Designing a minibinder against a gammaproteobacterial transcriptional regulator

How does a small helical protein cover a surface where greasy side chains lie beside polar and charged ones? That is the problem at this site on a transcriptional regulator from Gammaproteobacteria. Burying hydrocarbon is generally favorable, but a polar group that loses its water needs a new partner.

The target sequence is: MKARIGIMSNALVQKYMLAIASGKYHREADEPKIWFVSINALGQILNPENIALLRLMTKHQPETISELAALSNRQLSNLSVTLQTLNGHGFVELIKTGRKVKPKALYTDFEIIVDSAFEARINAA

The starting binder, 81 residues long, is: MKKIKKLLKRVLKIFEEKGLENSELANFAKALLEEVEENEDADDDEEKIENLKDALRFFLNQAMQQEGIDFTEIQEELDKV

Predicted complex (target, then binder):
Amino acid sequence: MKARIGIMSNALVQKYMLAIASGKYHREADEPKIWFVSINALGQILNPENIALLRLMTKHQPETISELAALSNRQLSNLSVTLQTLNGHGFVELIKTGRKVKPKALYTDFEIIVDSAFEARINAA
Amino acid sequence: MKKIKKLLKRVLKIFEEKGLENSELANFAKALLEEVEENEDADDDEEKIENLKDALRFFLNQAMQQEGIDFTEIQEELDKV
């Protein structure tokens, strides 16, 4: 599954947020749902190690974070922090079943969008 | 609408606890709170509620990205509203 990730500077972030909140702008179905302020900020989250982790989750579909730790050769505590970060950005779902947590990657492929027409629409809103 | 307002007030309190109450992002959150308060009487308006949820979801992602603040618990509560 492919994520569409948008880049939007802080100058537009407030306008976009308030336009959505007030109903003056409605997000389109094909619009990115995940937004970063810069390509550098995105790279801190979608680094090569985290992309590999997402792909491991998709390939092996571990049932617990402990199983993923073994597959990725990572410390459990560090992996939990990483998974919570990825979950907060919308790349991972953490599914609780009783006392276990299943980490599920939502995306394995990524499209990064820098769109001047979009920026013009937000400025006109 | 009361749930969104309560979550947003928790967000602003977290910013204050981290010494970020005067930051650019804190000002964004304050502006969003004003919008929520202006629509407080619209508790039965599903479209306005979804608009405000969507805006807060976007904000929480920006705050986590830019300041490293962990809003995972609030994000989960928002998705249940």

Every structure and every verdict on binding here is computed, not measured. Each trial mutates the template, meaning the best binder so far, and is compared with it. Target residues are always labelled as such, and all others belong to the binder.

Glu24 in helix 2 hydrogen-bonds to target Asn10, while Lys80 in helix 4 has no lasting contact. Should Glu24Asp with Lys80Asn be avoided? Not necessarily; the pair is predicted to be neutral, and the template stays. The shorter Asp24 only grazes target Asn10, suggesting that the hydrogen bond is worth little.

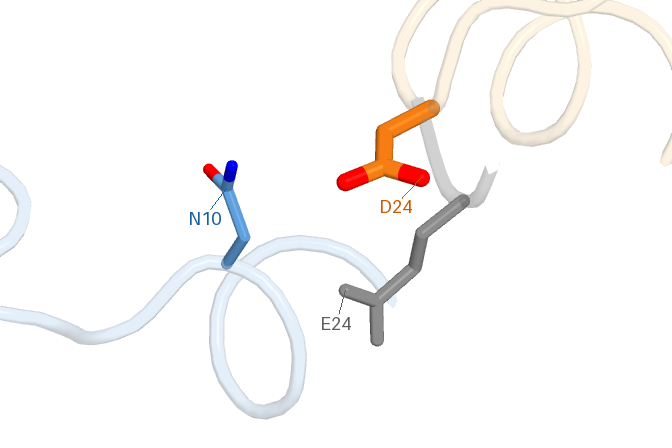
Glu24Asp beside target Asn10, with the old side chain in gray, the new one in orange and the target in blue. Only one of the repeated predictions is pictured each time, with dashes for its possible hydrogen bonds; the text goes by what most predictions agree on, which may be fewer bonds.

Gln62 in helix 3 hydrogen-bonds to the backbone of target Trp35. Would Gln62Met make a stronger or weaker binder? Neither; predicted binding is comparable, and it is not kept. Methionine rests against target Val13, Trp35 and Val37, perhaps offsetting the lost bond and some packing lost by Phe28 and Asp54.

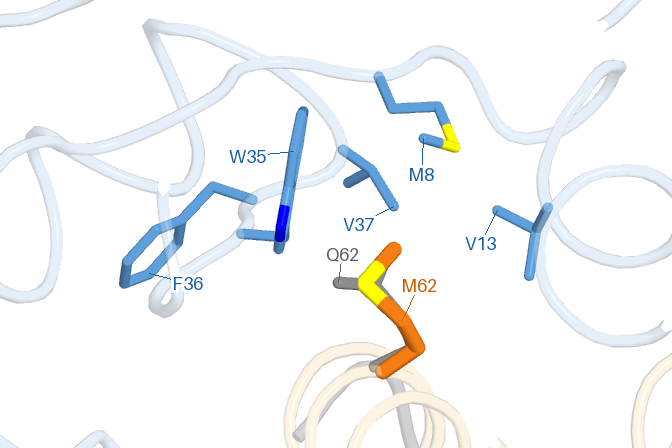
Gln62Met with target Val13, Trp35 and Val37.

Ala55 in helix 3 sits against target Ile20 and Ala21. Does Ala55Ser leave binding better or worse? Neither; the prediction is about equal, so alanine stays. Serine adds packing and a backbone hydrogen bond at target Met17, but Phe58 loses touch with that residue, so the changes may cancel.

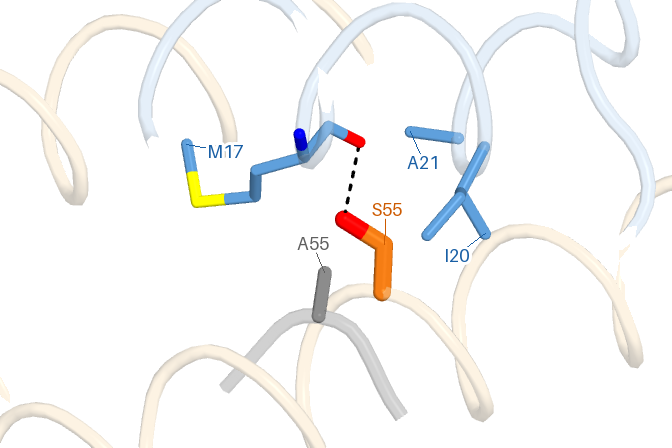
Ala55Ser with target Met17, Ile20 and Ala21.

Glu24 bonds to target Asn10, and Glu47 in helix 3 brushes target His26. Does a variant with Glu24Tyr and Glu47Asn bind more tightly? No; predicted binding is weaker. Tyr24 hardly reaches target Asn10, and Asn47 has no stable partner. Each mutation removes a negative charge, and either could be responsible.

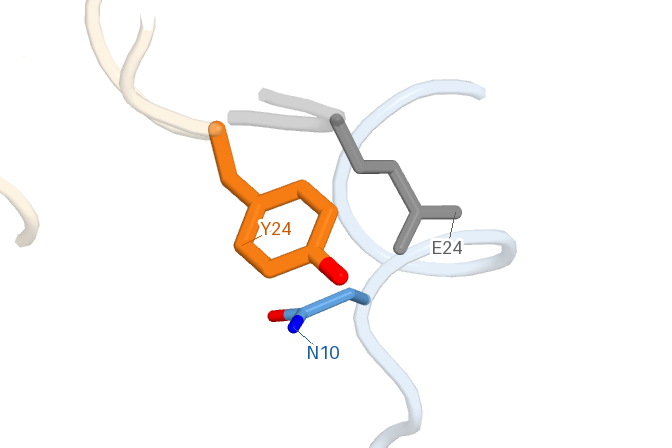
Glu24Tyr beside target Asn10.

Ala31 in helix 2 touches target Leu18, and Gln62 bonds to the backbone of target Trp35. Might Ala31Tyr with Gln62Ile make a weaker binder? Yes, by prediction. Tyr31 still meets target Leu18, and Ile62 trades the bond for contact with target Val13 and Val37. Glu24, Phe28 and Asn51 lose contacts, possibly because the new shapes disturb the fit, though neither mutation can be singled out.

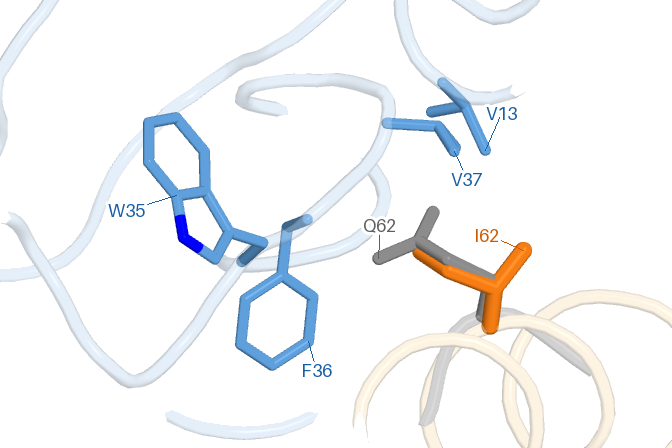
Gln62Ile with target Val13, Trp35 and Val37.

In helix 3, Phe58 lies against target Val13, Tyr16, Met17 and Trp35, and Phe59 against target Met17. What is the likely effect of Phe58Trp with Phe59Leu? A predicted gain in binding, and both enter the template. The binder shifts, with Trp58 covering target Asn10, Val13, Gln14 and Met17 and Leu59 making no lasting contact. Phe28 and Leu32 reach target Leu18 while leaving target Val13 and Met17, respectively. Glu47 gains a hydrogen bond to target His26, and Glu24 loses its own. The larger ring and its smaller neighbor may together seat the helices better.

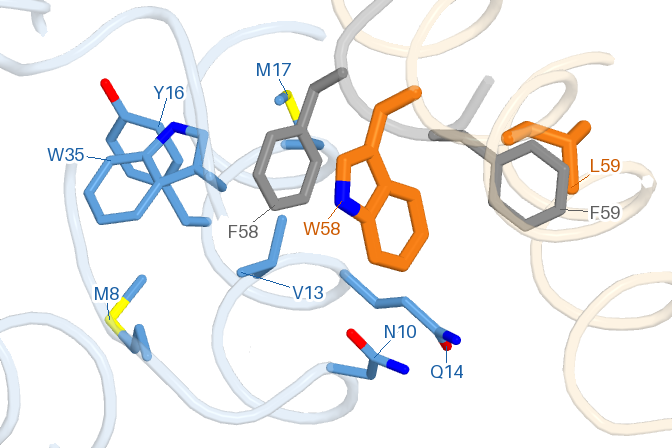
Phe58Trp and Phe59Leu with target Asn10, Val13, Gln14, Tyr16, Met17 and Trp35.

Glu24 now grazes target Gln14, while Phe28 in helix 2 spans target Gln14, Met17 and Leu18. Should Glu24Tyr with Phe28Asn be avoided? Yes, predicted binding drops. Tyr24 meets target Asn10, and Asn28 hydrogen-bonds to target Gln14, but the binder shifts and positions 28 and 32 both lose target Leu18. Reduced nonpolar cover is a plausible cause, although Tyr24 may contribute.

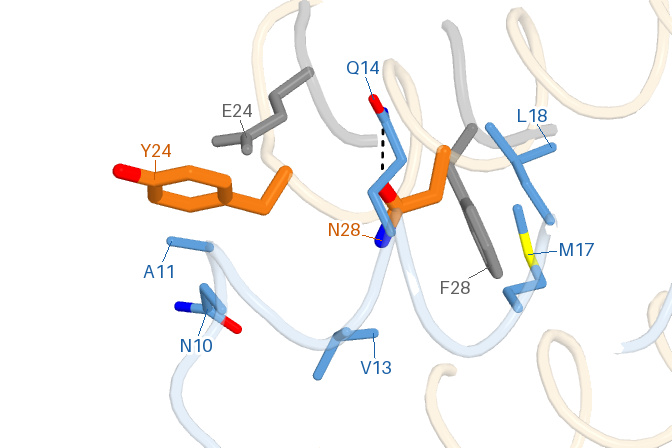
Phe28Asn and Glu24Tyr with target Asn10, Gln14, Met17 and Leu18.

Leu32 in helix 2 contacts target Leu18. If Leu32Phe were made, would the binder be stronger or weaker? Stronger, as modelled, and Phe32 joins the template. Its ring settles on target Ala21 instead, where the tiny side chain probably leaves room for a broad hydrophobic partner.

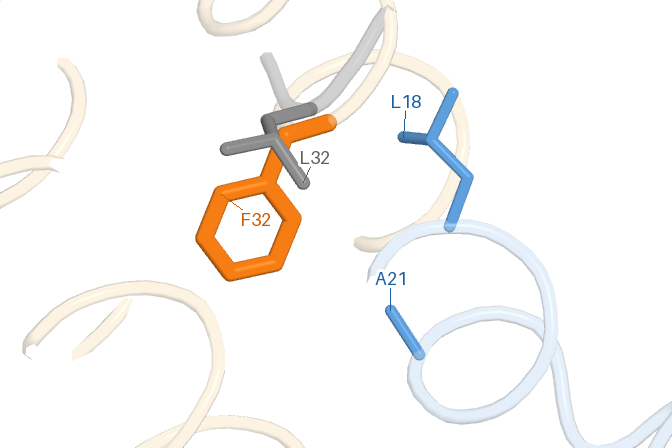
Leu32Phe with target Leu18 and Ala21.

Phe28 still covers target Gln14, Met17 and Leu18. Does Phe28Ala leave binding better or worse? Far worse, by prediction. Alanine reaches only target Gln14, and Phe32 leaves target Ala21 for target Met17 and Leu18. One ring apparently cannot do the work of two.

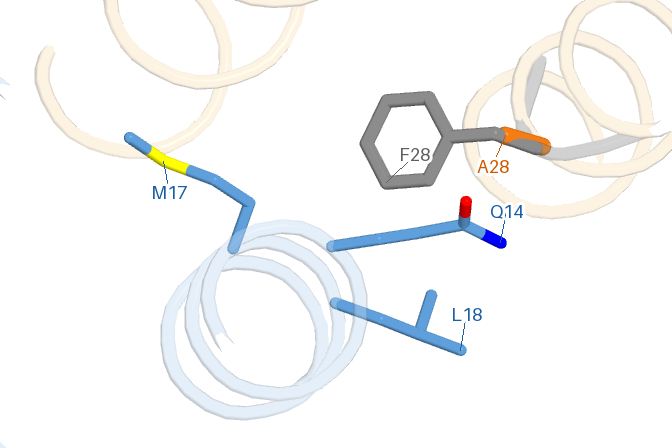
Phe28Ala with target Gln14, Met17 and Leu18.

Glu35 in helix 2 rests on target Ser22. Does the Glu35Asp variant bind more tightly? No; computed binding is weaker. The shorter aspartate keeps both the charge and the partner, so the contacts do not explain the loss.

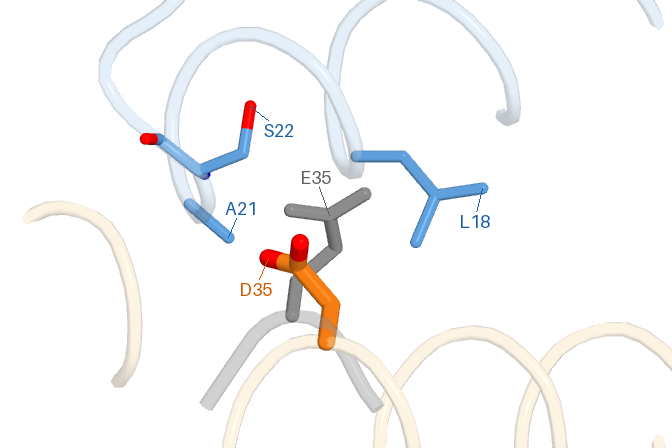
Glu35Asp with target Leu18, Ala21 and Ser22.

Might Phe28Tyr, which adds a hydroxyl to the ring lying on target Gln14, Met17 and Leu18, weaken the binder? Yes, it is predicted to. Tyrosine touches the same residues, so the contacts offer no explanation. One possibility is the cost of partly burying a hydroxyl without a partner.

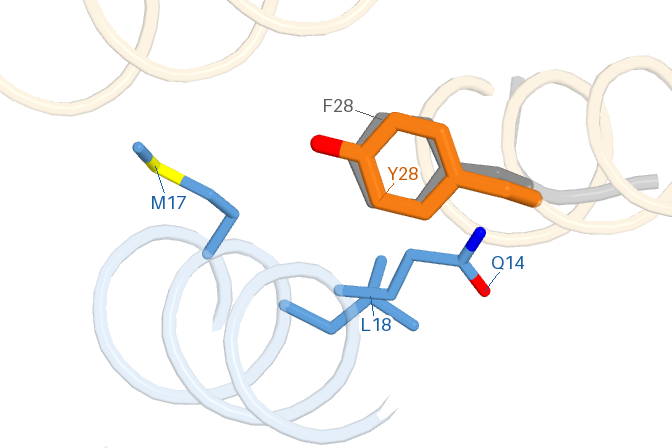
Phe28Tyr with target Gln14, Met17 and Leu18.

Asp54 in helix 3 forms salt bridges with target Arg27 and Lys33. What is the likely effect of Asp54Lys? A large loss in predicted binding. Lysine lies along target Tyr16, Met17, Ile20 and Lys33 and bonds to the backbone of target Pro32, but it brings positive charge close to target Arg27. Replacing attraction with repulsion probably outweighs the added packing.

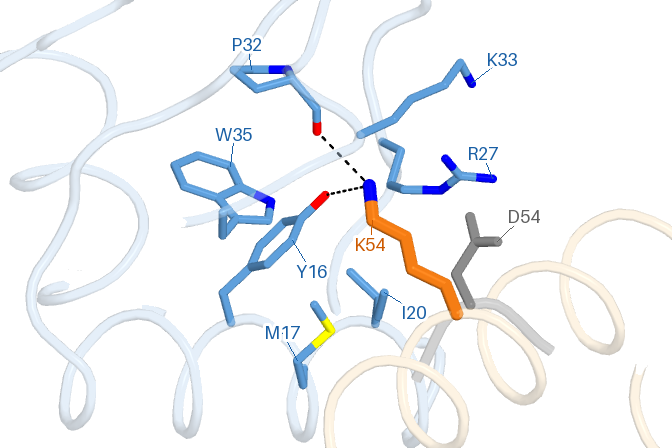
Asp54Lys with target Tyr16, Ile20, Arg27, Pro32 and Lys33.

Phe32 and, from helix 3, Leu52 both press on target Ala21. Should Phe32Glu with Leu52Glu be avoided? Yes, predicted binding drops sharply. Glu32 merely skims target Leu18, Glu52 stays on target Ala21, and Asn51 loses its hydrogen bond to target Arg27. Carboxylates likely suit this nonpolar spot poorly, though each mutation's share is unknown.

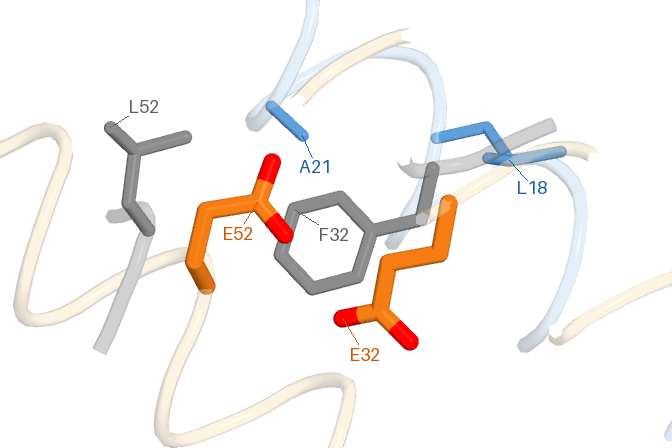
Phe32Glu and Leu52Glu with target Leu18 and Ala21.

Gln65 in helix 3 hydrogen-bonds to the backbone of target Gly88 and leans on target His89. Would Gln65Lys give a stronger or weaker binder? Weaker, as computed. Lysine keeps the histidine contact but loses the bond, suggesting that the neutral amide is the better partner for this backbone.

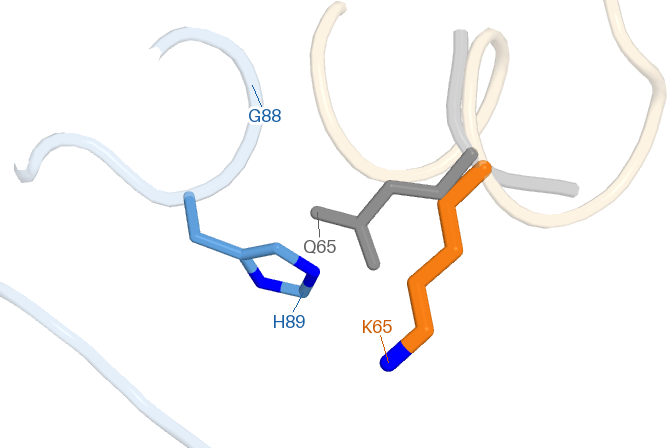
Gln65Lys with target Gly88 and His89.

Asn51 in helix 3 touches target Ile20 and Arg27, hydrogen-bonding to the latter. Does Asn51Gln leave binding better or worse? Worse, in the prediction. Glutamine keeps the packing but not the bond, and Asp54 loses its salt bridge to target Arg27. The extra methylene seems to upset this polar cluster more than new contacts by Phe32 and Asn61 can repay.

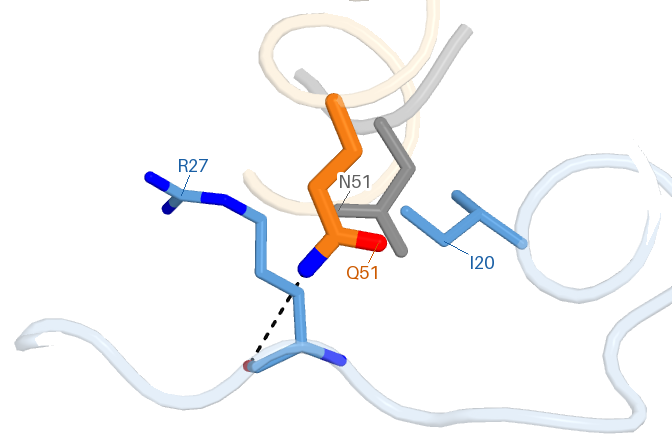
Asn51Gln with target Ile20 and Arg27.

Asn39, in a loop, lightly touches target Ala21 and Ser22. Does the Asn39Thr variant bind more tightly? No, predicted binding is essentially unchanged, and the template stays. Threonine makes the same faint contacts, so the position looks peripheral.

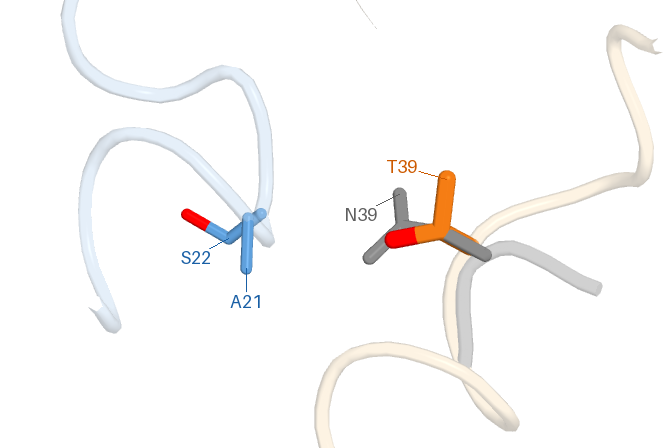
Asn39Thr with target Ala21 and Ser22.

Glu24 has only a glancing contact with target Gln14. Might the charge reversal Glu24Lys weaken the binder? Not weaken it; the two are modelled as equivalent, and glutamate stays. Lys24 finds no regular partner, so its charge probably matters little at this edge.

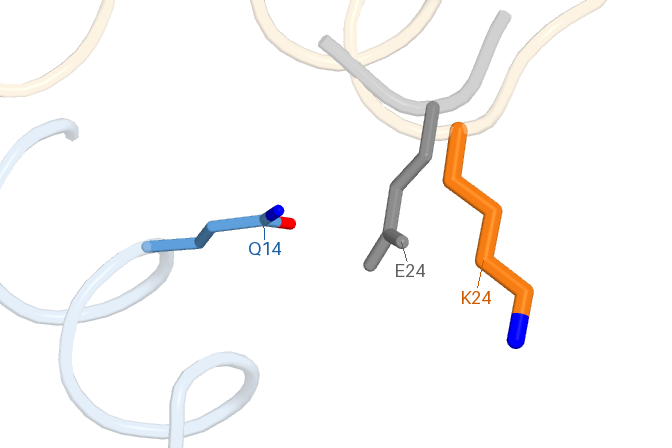
Glu24Lys beside target Gln14.

What is the likely effect of Phe28His, which replaces the ring covering target Gln14, Met17 and Leu18? A large predicted loss. Histidine hydrogen-bonds to target Gln14 but gives up target Met17 and Leu18, and Ala31 also loses that leucine. A smaller, polar ring appears unable to supply the hydrophobic cover.

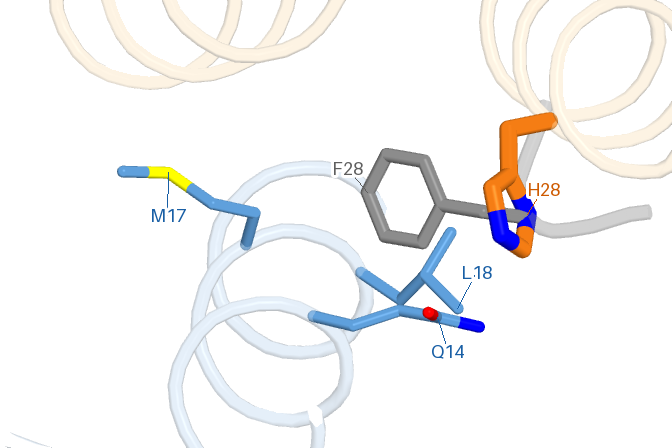
Phe28His with target Gln14, Met17 and Leu18.

Asn61 in helix 3 touches target Gly88 and hydrogen-bonds to its backbone. Should Asn61Gln be avoided? No, it boosts predicted binding and enters the template. Glutamine stays against target Gly88 without the bond, so the contacts leave the gain unexplained.

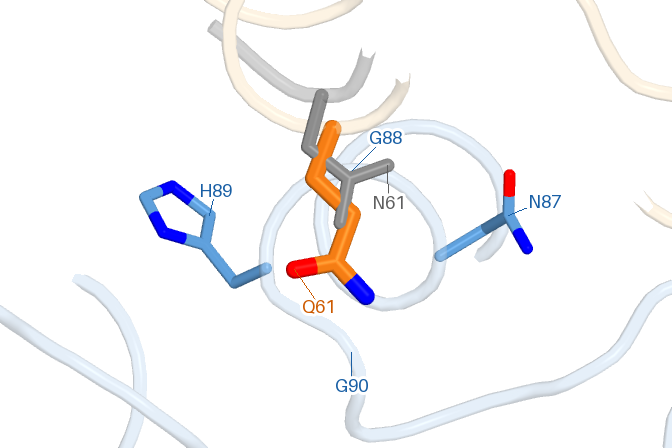
Asn61Gln with target Asn87, Gly88 and His89.

The best design overall carries Leu32Phe, Phe58Trp, Phe59Leu and Asn61Gln. It is predicted to bind far better than the starting binder, and its interface is modelled with confidence.

Its sequence is: MKKIKKLLKRVLKIFEEKGLENSELANFAKAFLEEVEENEDADDDEEKIENLKDALRWLLQQAMQQEGIDFTEIQEELDKV

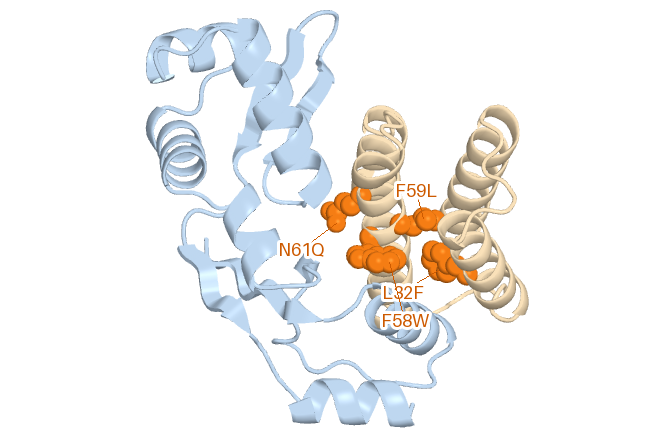
The final complex, with the target in pale blue, the binder in pale orange and the side chains that differ from the start as orange spheres.

What, then, does this target want from a binder? The predictions favor hydrophobic cover from helices 2 and 3 over the target helix running from Val13 to Ala21. Phenylalanine at 28 outperforms alanine, histidine and tyrosine, and phenylalanine at 32 outperforms leucine. Trp58 and Leu59 are favored as a pair, with Ala31, Leu52 and Ala55 completing the nonpolar face.

Around that face, the predictions favor polar side chains of particular charge and length: Asp54 against target Arg27 and Lys33, Asn51 at target Arg27, Glu35 at target Ser22, and Gln61 and Gln65 near target Gly88 and His89. Position 39 tolerates threonine and position 24 aspartate or lysine, although both paired trials containing Tyr24 fare worse. The changes the predictions most disfavor are a small side chain or histidine at 28, a positive charge at 54, and acids placed together at 32 and 52.